Target, a relaxase/mobilization nuclease domain-containing protein from Phascolarctobacterium: MAIVKTTTQNPKTLHGILQYIEDPNKTTSAFTSGSGISANYALEEMNLVKYVHHKTDRRQYKQFIVSFNEQESIMLSNEFLHQLAKEISKYFSFAYHTFWAIHLDNKNKHIHFIVNSVNTFTGEKLSFWKQELCDFKLFVDKLIQSYGLTPVKMYSHKASDEKQ

Starting binder, a 116-residue nanobody (VHH): QVQLVESGGGLVRTGGSLRLSCAASGSSLGALRFKWYRQAPGLQREWIATIFFLDIPVYASSVEGRFTGSRENEETVYLYLNNLEPEDTAVYYCEVLVFRTGKRYWGQGTQVTVSS

Structure prediction before any mutation:
């Protein structure tokens, strides 16, 4: 069962959040990567988009976290999580530069996605409402299922609990 | 600029089948996500299916097992309506999201009428 959530922006800067999620106590370079950018120059490439579109102020990024419970974390290889992170990141990277890191320092493995706040092509700021989060959750769940991985004891809910 | 055209609606008897199509047109659209909605007279628009990129479909419980969404190509999707019942009578709408721009577009709708 994958849990998808967003977080309050802390730190406030793109540099700060990239530095935080790249913490060598939590991940390694083998489990970090960029989508639409090179991993080594993620800060520079994302900021260039902001500069080119004249949108260097206010919100600098949006963070999304996909987390796995302890049982799932034991069963899923880190290499598979890397492949999964790459596929999930495409959801954003069609429009927004995205950096991601797999955090391995906890029983519950997590994938952090740092999505640039400015659209690479249009320069519009990322807007993510509850419906967009619901659609993203559905995509992630169905993508995981397409690899033959079915969430164990996901929920025993009635049909009214279906997501869009 | 993106244009959507739905087609395939019509009159059909209970138990019958129809194939709806939704075709998006425009220059170099990139990745698309399609949604199908329907609206019966006097009711709110109801989501019935989503077709993500990578041809990943999701259905509302009210139509699961009877309706099947598929992607013909990057810009065209179908919705197969099977075992139709009178309560399926509605105008069926397609919405497309262009991932690159974040913009959403709607078609004009296509009428489906199911007679007893």
């Amino acid at each position: 069962m994958a849990i998808v959530k967003t977080t309050t922006q802390n730190p406030k800067t793109l540099h700060g959040i990239l530095q935080y999620i790249e913490d060598p106590n939590k991940t390694t370079s083998a489990f970090t990567s960029g989508s639409g950018i090179s991993a080594n120059y993620a800060l520079e490439e994302m900021n260039l988009v902001k500069y080119v579109h004249h949108k260097t102020d206010r919100r600098q990024y949006k963070q999304f976290i996909v987390s796995f419970n302890e049982q799932e974390s034991i069963m899923l290889s880190n290499e598979f999580l890397h492949q999964l992170a790459k596929e999930i990141s495409k959801y954003f990277s069609f429009a927004y530069h995205t950096f991601w890191a797999i955090h391995l320092d906890n029983k519950n493995k997590h994938i952090h996605f740092i999505v640039n706040s400015v659209n690479t092509f249009t320069g519009e700021k990322l807007s993510f409402w509850k419906q967009e989060l619901c659609d993203f959750k559905l995509f992630v769940d169905k993508l995981i299922q397409s690899y033959g991985l079915t969430p164990v004891k996901m929920y025993s809910h009635k049909a009214s609990d279906e997501k869009q | 600029q993106v244009q959507l055209v739905e087609s395939g609606g019509g009159l059909v008897r209970t138990g019958g089948s129809l194939r709806l199509s939704c075709a998006a047109s425009g220059s170099s659209l990139g990745a698309l996500r399609f949604k199908w909605y329907r609206q019966a007279p006097g009711l709110q628009r109801e989501w019935i299916a989503t077709i993500f990129f990578l041809d990943i479909p999701v259905y509302a419980s009210s139509v699961e097992g009877r309706f099947t969404g598929s992607r013909e190509n990057e810009e065209t999707v179908y919705l197969y309506l099977n075992n139709l019942e009178p309560e399926d009578t509605a105008v069926y709408y397609c919405e497309v999201l262009v991932f690159r721009t974040g913009k959403r577009y709607w078609g004009q709708g296509t009428q489906v009428t199911v007679s007893s």

The site combines helices and loops. Target helices supply the aromatic and aliphatic residues Y91, F92, L138, F139 and L143, along with the charged E87, K90, E132, D135 and K142. Target loops add F94, A95, Y96, N119, F121, T122, E124, L126 and F128.

At the start, the binder's CDR2 lies against the helices through F52, F53, I56 and V58. Its CDR1 residues R33 and K35 form salt bridges with target D135, while CDR3 reaches the loops and pairs binder R104 with target E132.

All structures and binding changes here are computed, and none has been confirmed by measurement. Numbering is sequential along each chain, without an antibody scheme. Each mutant is a variant of the incumbent, the best binder so far, and is compared with it.

## Mutant 1: F99A

F99A is predicted to improve binding. In CDR3, F99 lies against target Y91 and F94, whereas alanine keeps only F94. Binder L32 now reaches both rings and L54 meets target E87, although A31 leaves target F94 and R33 loses its salt bridge. Removing a bulky ring may let neighboring residues settle against the target. This mutant becomes the incumbent.

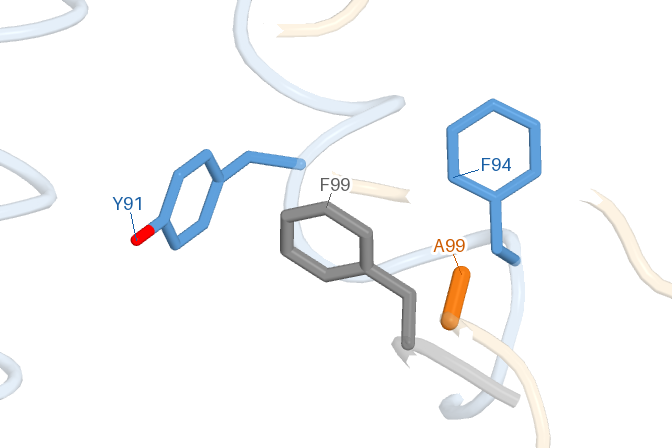
F99A beside target Y91 and F94, with the old side chain gray, the new one orange and target residues blue. Each close-up shows one of several predicted models, with close polar atoms joined by dashes; the description keeps to bonds found in a majority of the models.

## Mutant 2: G102F

Applied to the incumbent, G102F is predicted to favor binding. Glycine at this CDR3 position makes no lasting contact, but phenylalanine nestles among target F92, A95, Y96 and L126, and binder K103 gains a salt bridge to target E124. Covering this hydrophobic patch plausibly outweighs the contacts lost at target F94 and E87. The substitution is carried forward.

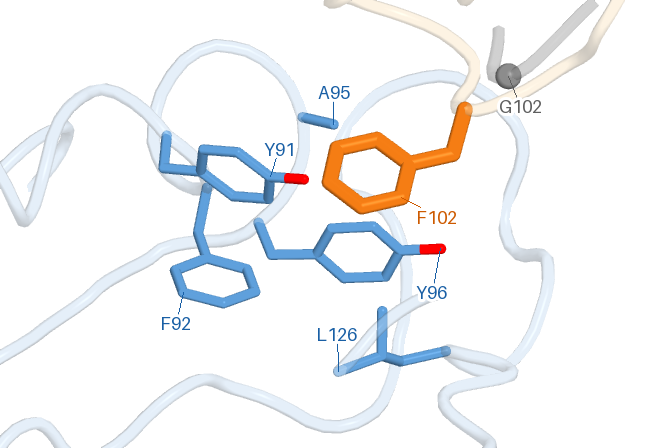
G102F with target Y91, F92, A95, Y96 and L126.

## Mutant 3: F52W

If the binder acquires F52W, the complex is expected to be less stable. In CDR2, F52 rests on target Y91, D135, L138 and F139. Tryptophan gives up L138, which suggests that the larger ring fits less well in these surroundings. The incumbent stays.

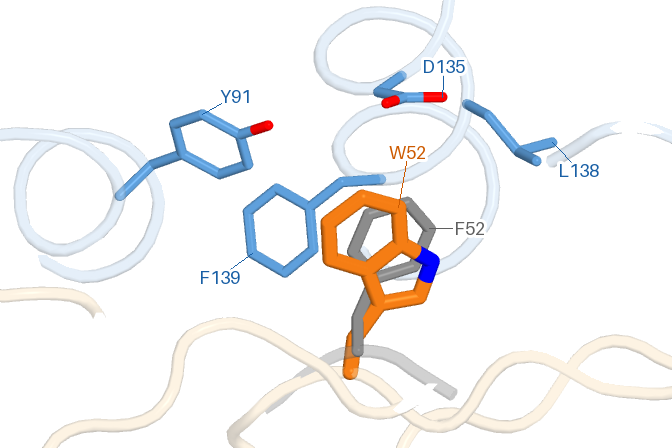
F52W with target Y91, D135, L138 and F139.

## Mutant 4: L32I/F52W/V58A

With L32I/F52W/V58A, the modelled binder appears to hold the target more tightly. In CDR1, I32 adds target F94 to the Y91 contact that leucine makes. W52 now keeps target L138 and releases Y91, while A58 still reaches target L138 and K142. Binder L54 trades target F139 for E87.

Tryptophan alone is predicted to be unfavorable, so context seems to matter. A smaller residue at 58 may make room for it, but no single substitution can take the credit. All three enter the incumbent.

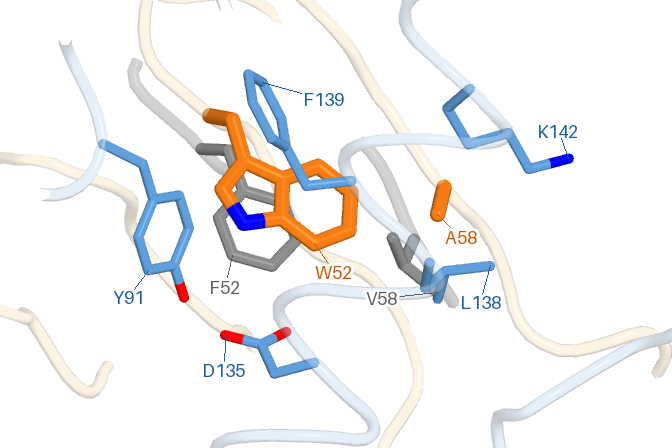
F52W and V58A with target Y91, D135, L138, F139 and K142.

## Mutant 5: I32K/R33K/F53Q

The I32K/R33K/F53Q mutant is predicted to be by far the weaker binder. K33 preserves the salt bridge to target D135, but K32 loses target Y91 and F94, and Q53 exchanges target K90, Y91 and F139 for F94 alone. Binder F102 also leaves target Y91 and F92. Polar side chains likely cover this aromatic surface poorly, and the mutant is discarded.

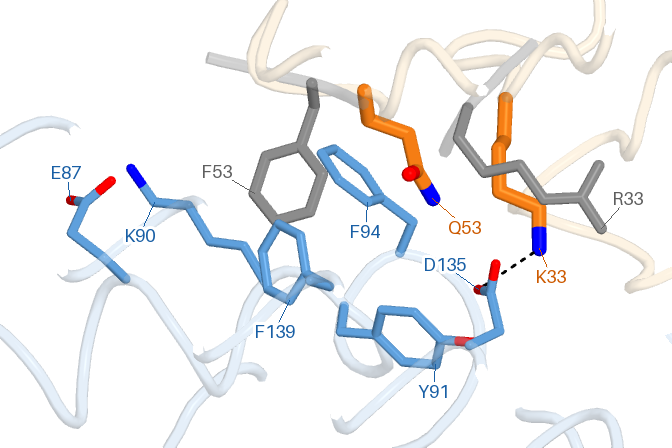
F53Q and R33K with target E87, K90, Y91, F94, D135 and F139.

## Mutant 6: W52V/L54F/P57T

The complex with W52V/L54F/P57T is computed to be much weaker than the incumbent's. Valine keeps target F139 but no longer reaches D135 or L138. F54 adds target K90 to its E87 contact, and position 57 only grazes target K142 either way. Losing the ring at 52 is the likeliest cause, though it is not tested alone. None is kept.

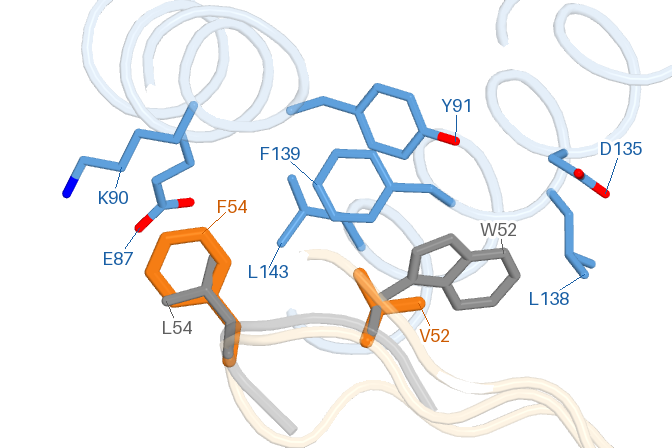
W52V and L54F with target E87, K90, Y91, D135, L138 and F139.

## Mutant 7: P57Q/F102I/K103N

P57Q/F102I/K103N is expected to make little difference to binding. Position 57 remains peripheral. Of the broad target patch under F102, isoleucine retains only Y96, and N103 loses the salt bridge to target E124. New contacts may compensate, including a hydrogen bond from binder W52 to target D135 and a backbone hydrogen bond between binder R100 and target F94. A tie leaves the incumbent in place.

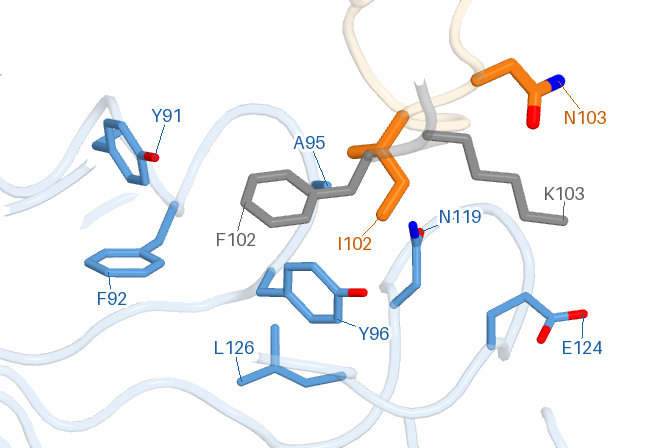
F102I and K103N with target Y91, F92, A95, Y96, E124 and L126.

## Mutant 8: F53V/L54Y/R100D

Introduced into the incumbent, F53V/L54Y/R100D is predicted to disfavor binding. V53 keeps target F139 but loses K90 and Y91, while Y54 spreads from target E87 onto K90 and F139. D100 retains the backbone hydrogen bond to target N119 but no longer lies against F121. The tyrosine apparently cannot make up for the shortened side chains, and the mutant is dropped.

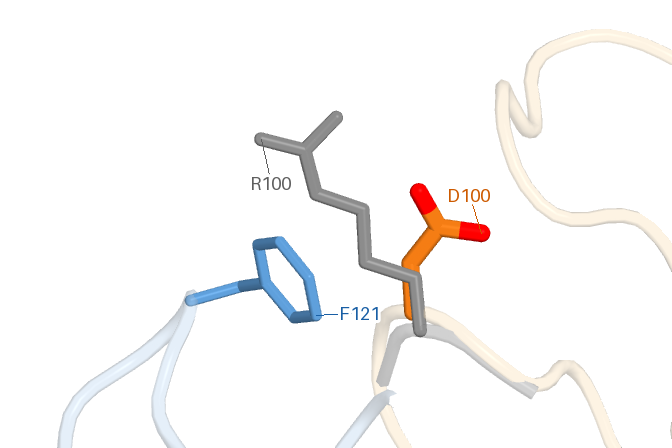
R100D beside target F121.

## Mutant 9: I32F/I56T/P57I

Should the binder acquire I32F/I56T/P57I, the complex is expected to lose stability. F32 fails to keep isoleucine's hold on target Y91 and F94. The smaller, more polar T56 retains target F139 and K142 but loses L143, and I57 still only brushes K142. Lost hydrophobic contact at 32 or 56 could be responsible. The incumbent stands.

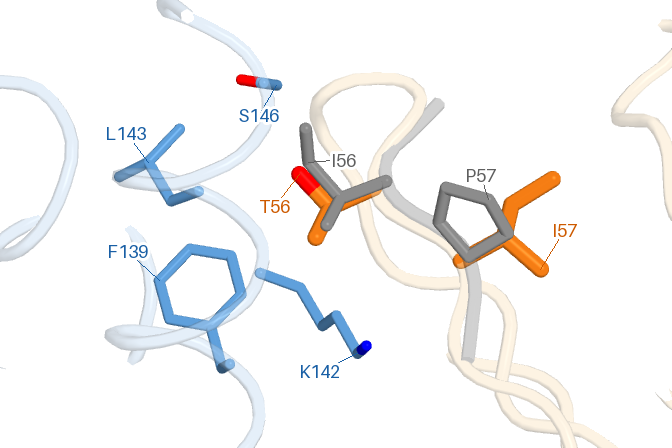
I56T and P57I with target F139, K142, L143 and S146.

## Mutant 10: I32Y

With I32Y, the modelled binder appears to grip the target less tightly. Tyrosine makes no steady contact where isoleucine meets target Y91 and F94, and binder F102 also loses Y91. Gains by binder W52 and T101 do not offset this. Together with F32, the result suggests that this position suits an aliphatic side chain better than a ring. I32 stays.

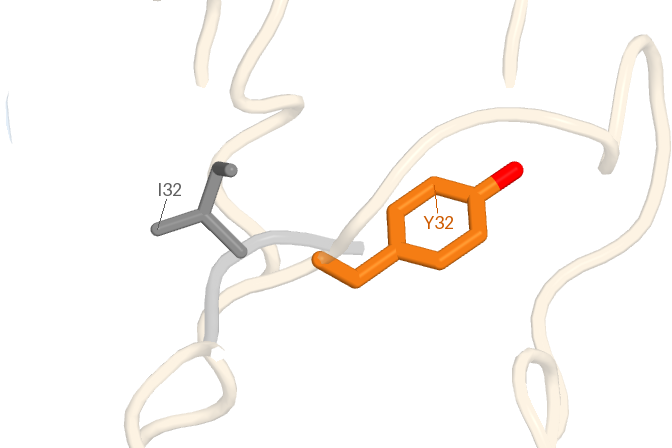
I32Y, with the old binder laid onto the new pose and no target residue close enough to draw.

## Mutant 11: L29V/W52F/F102M

The L29V/W52F/F102M mutant is predicted to be neither stronger nor weaker. V29 loses a marginal CDR1 contact with target F94. F52 regains target Y91 while keeping D135, L138 and F139, and M102 holds only target Y96. Gains and losses may cancel, or a hydrophobic contact with Y96 may supply much of what position 102 offers. The incumbent is unchanged.

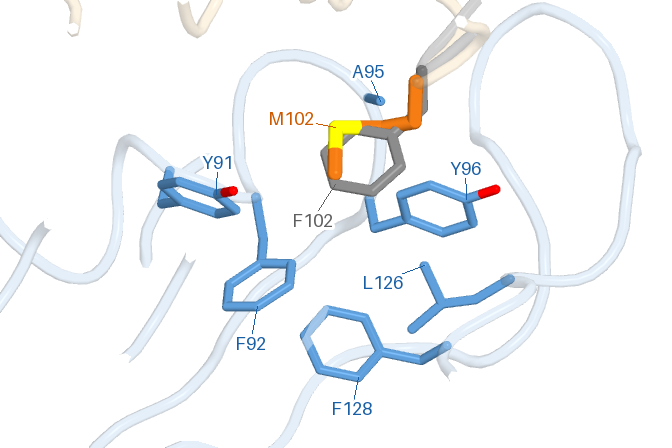
F102M with target Y91, F92, A95, Y96, L126 and F128.

## Mutant 12: L29F/A58R/R100S

The complex with L29F/A58R/R100S is computed to be far weaker, and the binder shifts its pose. F29, like leucine, only skims target F94. R58 replaces alanine's packing on target L138 and K142 with a positive charge near K142, though it hydrogen-bonds to the backbone of target K163. S100 trades target N119 and F121 for a backbone hydrogen bond to Y96.

Binder I56 also leaves target K142, and the salt bridge from binder K103 breaks. Charge repulsion is a plausible contributor, and the mutant is rejected.

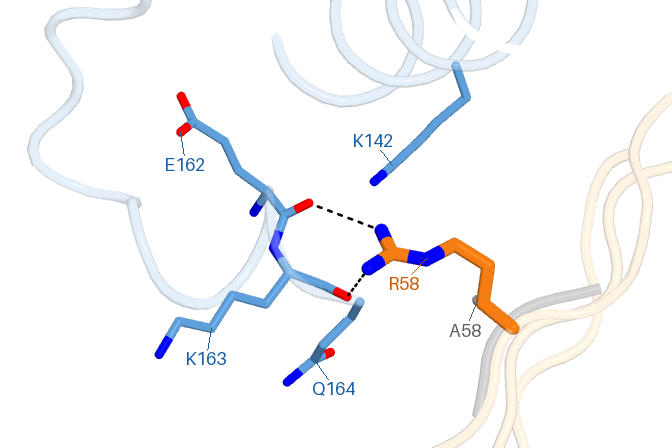
A58R with target K142, E162, K163 and Q164, the old binder laid onto the new pose.

## Mutant 13: T50R

T50R is predicted to impair binding. Threonine in CDR2 scarcely reaches target D135, whereas arginine forms a salt bridge with it and rests on target L138. These gains do not explain the result. One possibility is that another charge costs more to strip of water than it earns beside an aspartate already paired with binder R33. T50 stays.

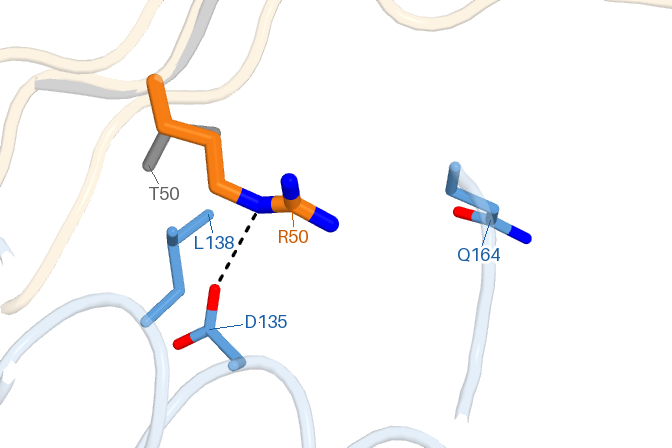
T50R with target D135, L138 and Q164.

## Mutant 14: F53H/A58W/R100W

Applied to the incumbent, F53H/A58W/R100W is predicted to disfavor binding strongly. The more polar H53 loses phenylalanine's contacts with target K90, Y91 and F139. W58 reaches only the same target residues as alanine, and W100 keeps the backbone bond to target N119 but swaps F121 for T122. Position 53 is again a suspect, although either tryptophan could contribute. None is retained.

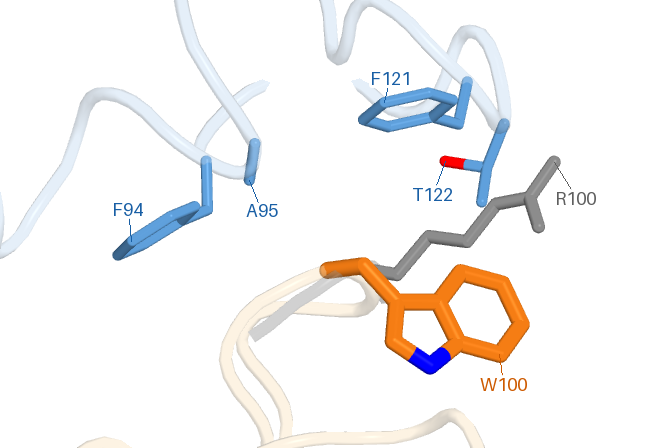
R100W with target F94, A95, F121 and T122.

## Mutant 15: R33T/W52F/I56P

If the binder acquires R33T/W52F/I56P, the complex is expected to be far less stable. No reliable pose emerges, so the new contacts are unknown. Threonine cannot form R33's salt bridge to target D135, and proline may distort CDR2 where I56 meets target F139, K142 and L143. F52 has been tolerated before, which points toward the other substitutions. The incumbent remains.

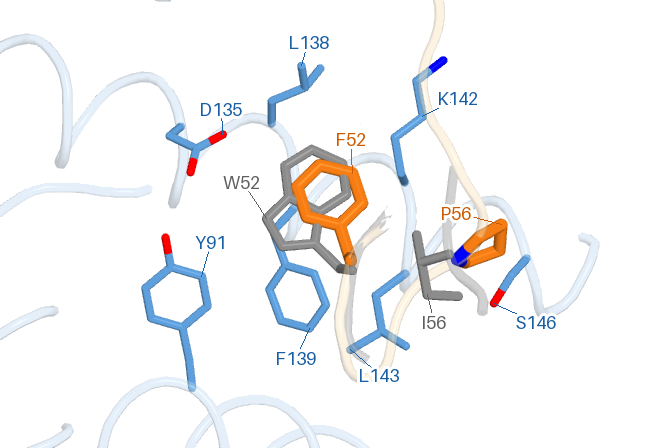
W52F and I56P with target Y91, D135, L138, F139, K142 and L143, the mutant laid onto the earlier pose.

## Mutant 16: L54K

With L54K, the modelled binder appears to bind about as tightly. Leucine rests on target E87, while lysine hardly reaches it and forms no salt bridge despite the opposite charge. This contact seems to contribute little, and L54 stays.

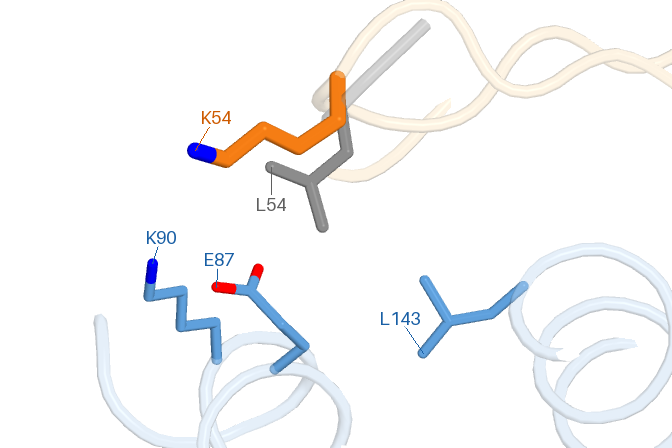
L54K with target E87, K90 and L143.

## Mutant 17: R33K

The R33K mutant is predicted to match the incumbent. Lysine keeps the salt bridge to target D135, adds one to E132 and hydrogen-bonds to Y91, with no net benefit. Either positive side chain seems adequate, which suggests that mutant 5 suffered from its changes at 32 or 53. R33 is retained.

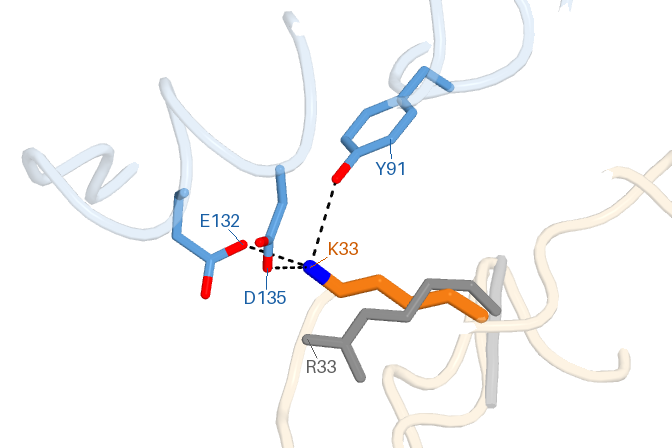
R33K with target Y91, E132 and D135.

## Mutant 18: F102W

The complex with F102W is computed to be about as tight as the incumbent's. Tryptophan keeps target Y91, F92, Y96 and L126 but loses A95 and F128. The patch appears to accept a larger ring without rewarding it, so F102 stays.

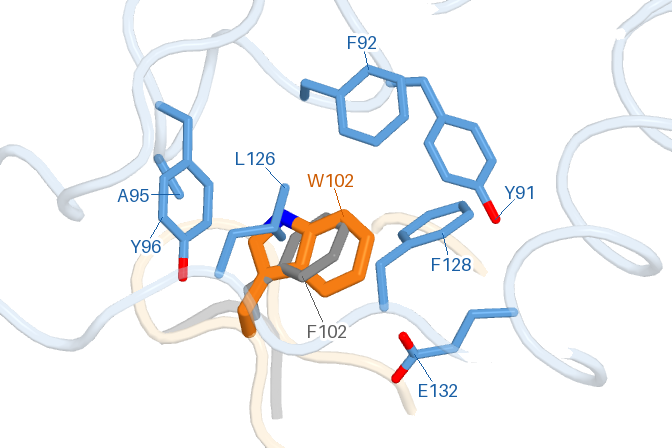
F102W with target Y91, F92, A95, Y96, L126 and F128.

## What the target asks of a binder

The best design is mutant 4, which carries L32I/F52W/V58A/F99A/G102F relative to the start. Its modelled interface is confident, and it is predicted to bind far better than the starting nanobody.

Final sequence: QVQLVESGGGLVRTGGSLRLSCAASGSSLGAIRFKWYRQAPGLQREWIATIWFLDIPAYASSVEGRFTGSRENEETVYLYLNNLEPEDTAVYYCEVLVARTFKRYWGQGTQVTVSS

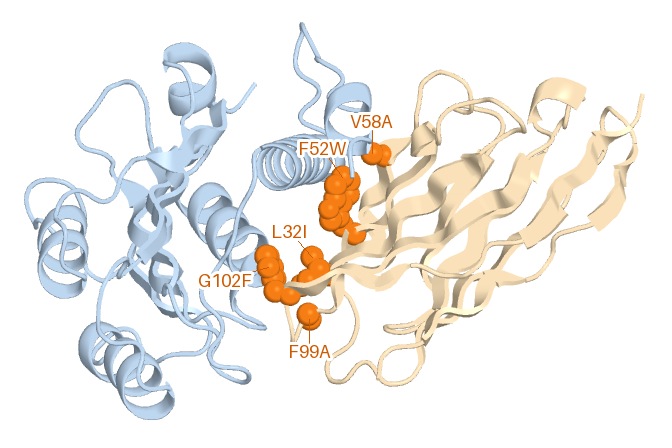
The final complex, with the target pale blue, the binder pale orange and side chains that differ from the start as orange spheres.

The predictions favor hydrophobic cover over target Y91, F94, L138, F139 and L143. On the binder, this means an aliphatic residue at 32, phenylalanine or tryptophan at 52, phenylalanine at 53, isoleucine at 56, and small side chains at 58 and 99. The preferences at 53, 56 and 58 are less certain because they rest on combined substitutions.

Binder position 102 favors a hydrophobic side chain that reaches target Y96, with some latitude in shape. Position 33 suits arginine or lysine facing target D135. The best design also sets R100 against target N119 and F121, and pairs K103 and R104 with target E124 and E132, though the K103 bridge may be dispensable. Binder positions 29, 54 and 57 seem peripheral.

The predictions argue against rings or lysine at binder position 32, small side chains at 52, small or polar ones at 53, proline at 56, arginine at 50, and bulk or positive charge at 58. Added contacts alone do not ensure a predicted gain, and a substitution disfavored by itself may be accepted once its neighbors change.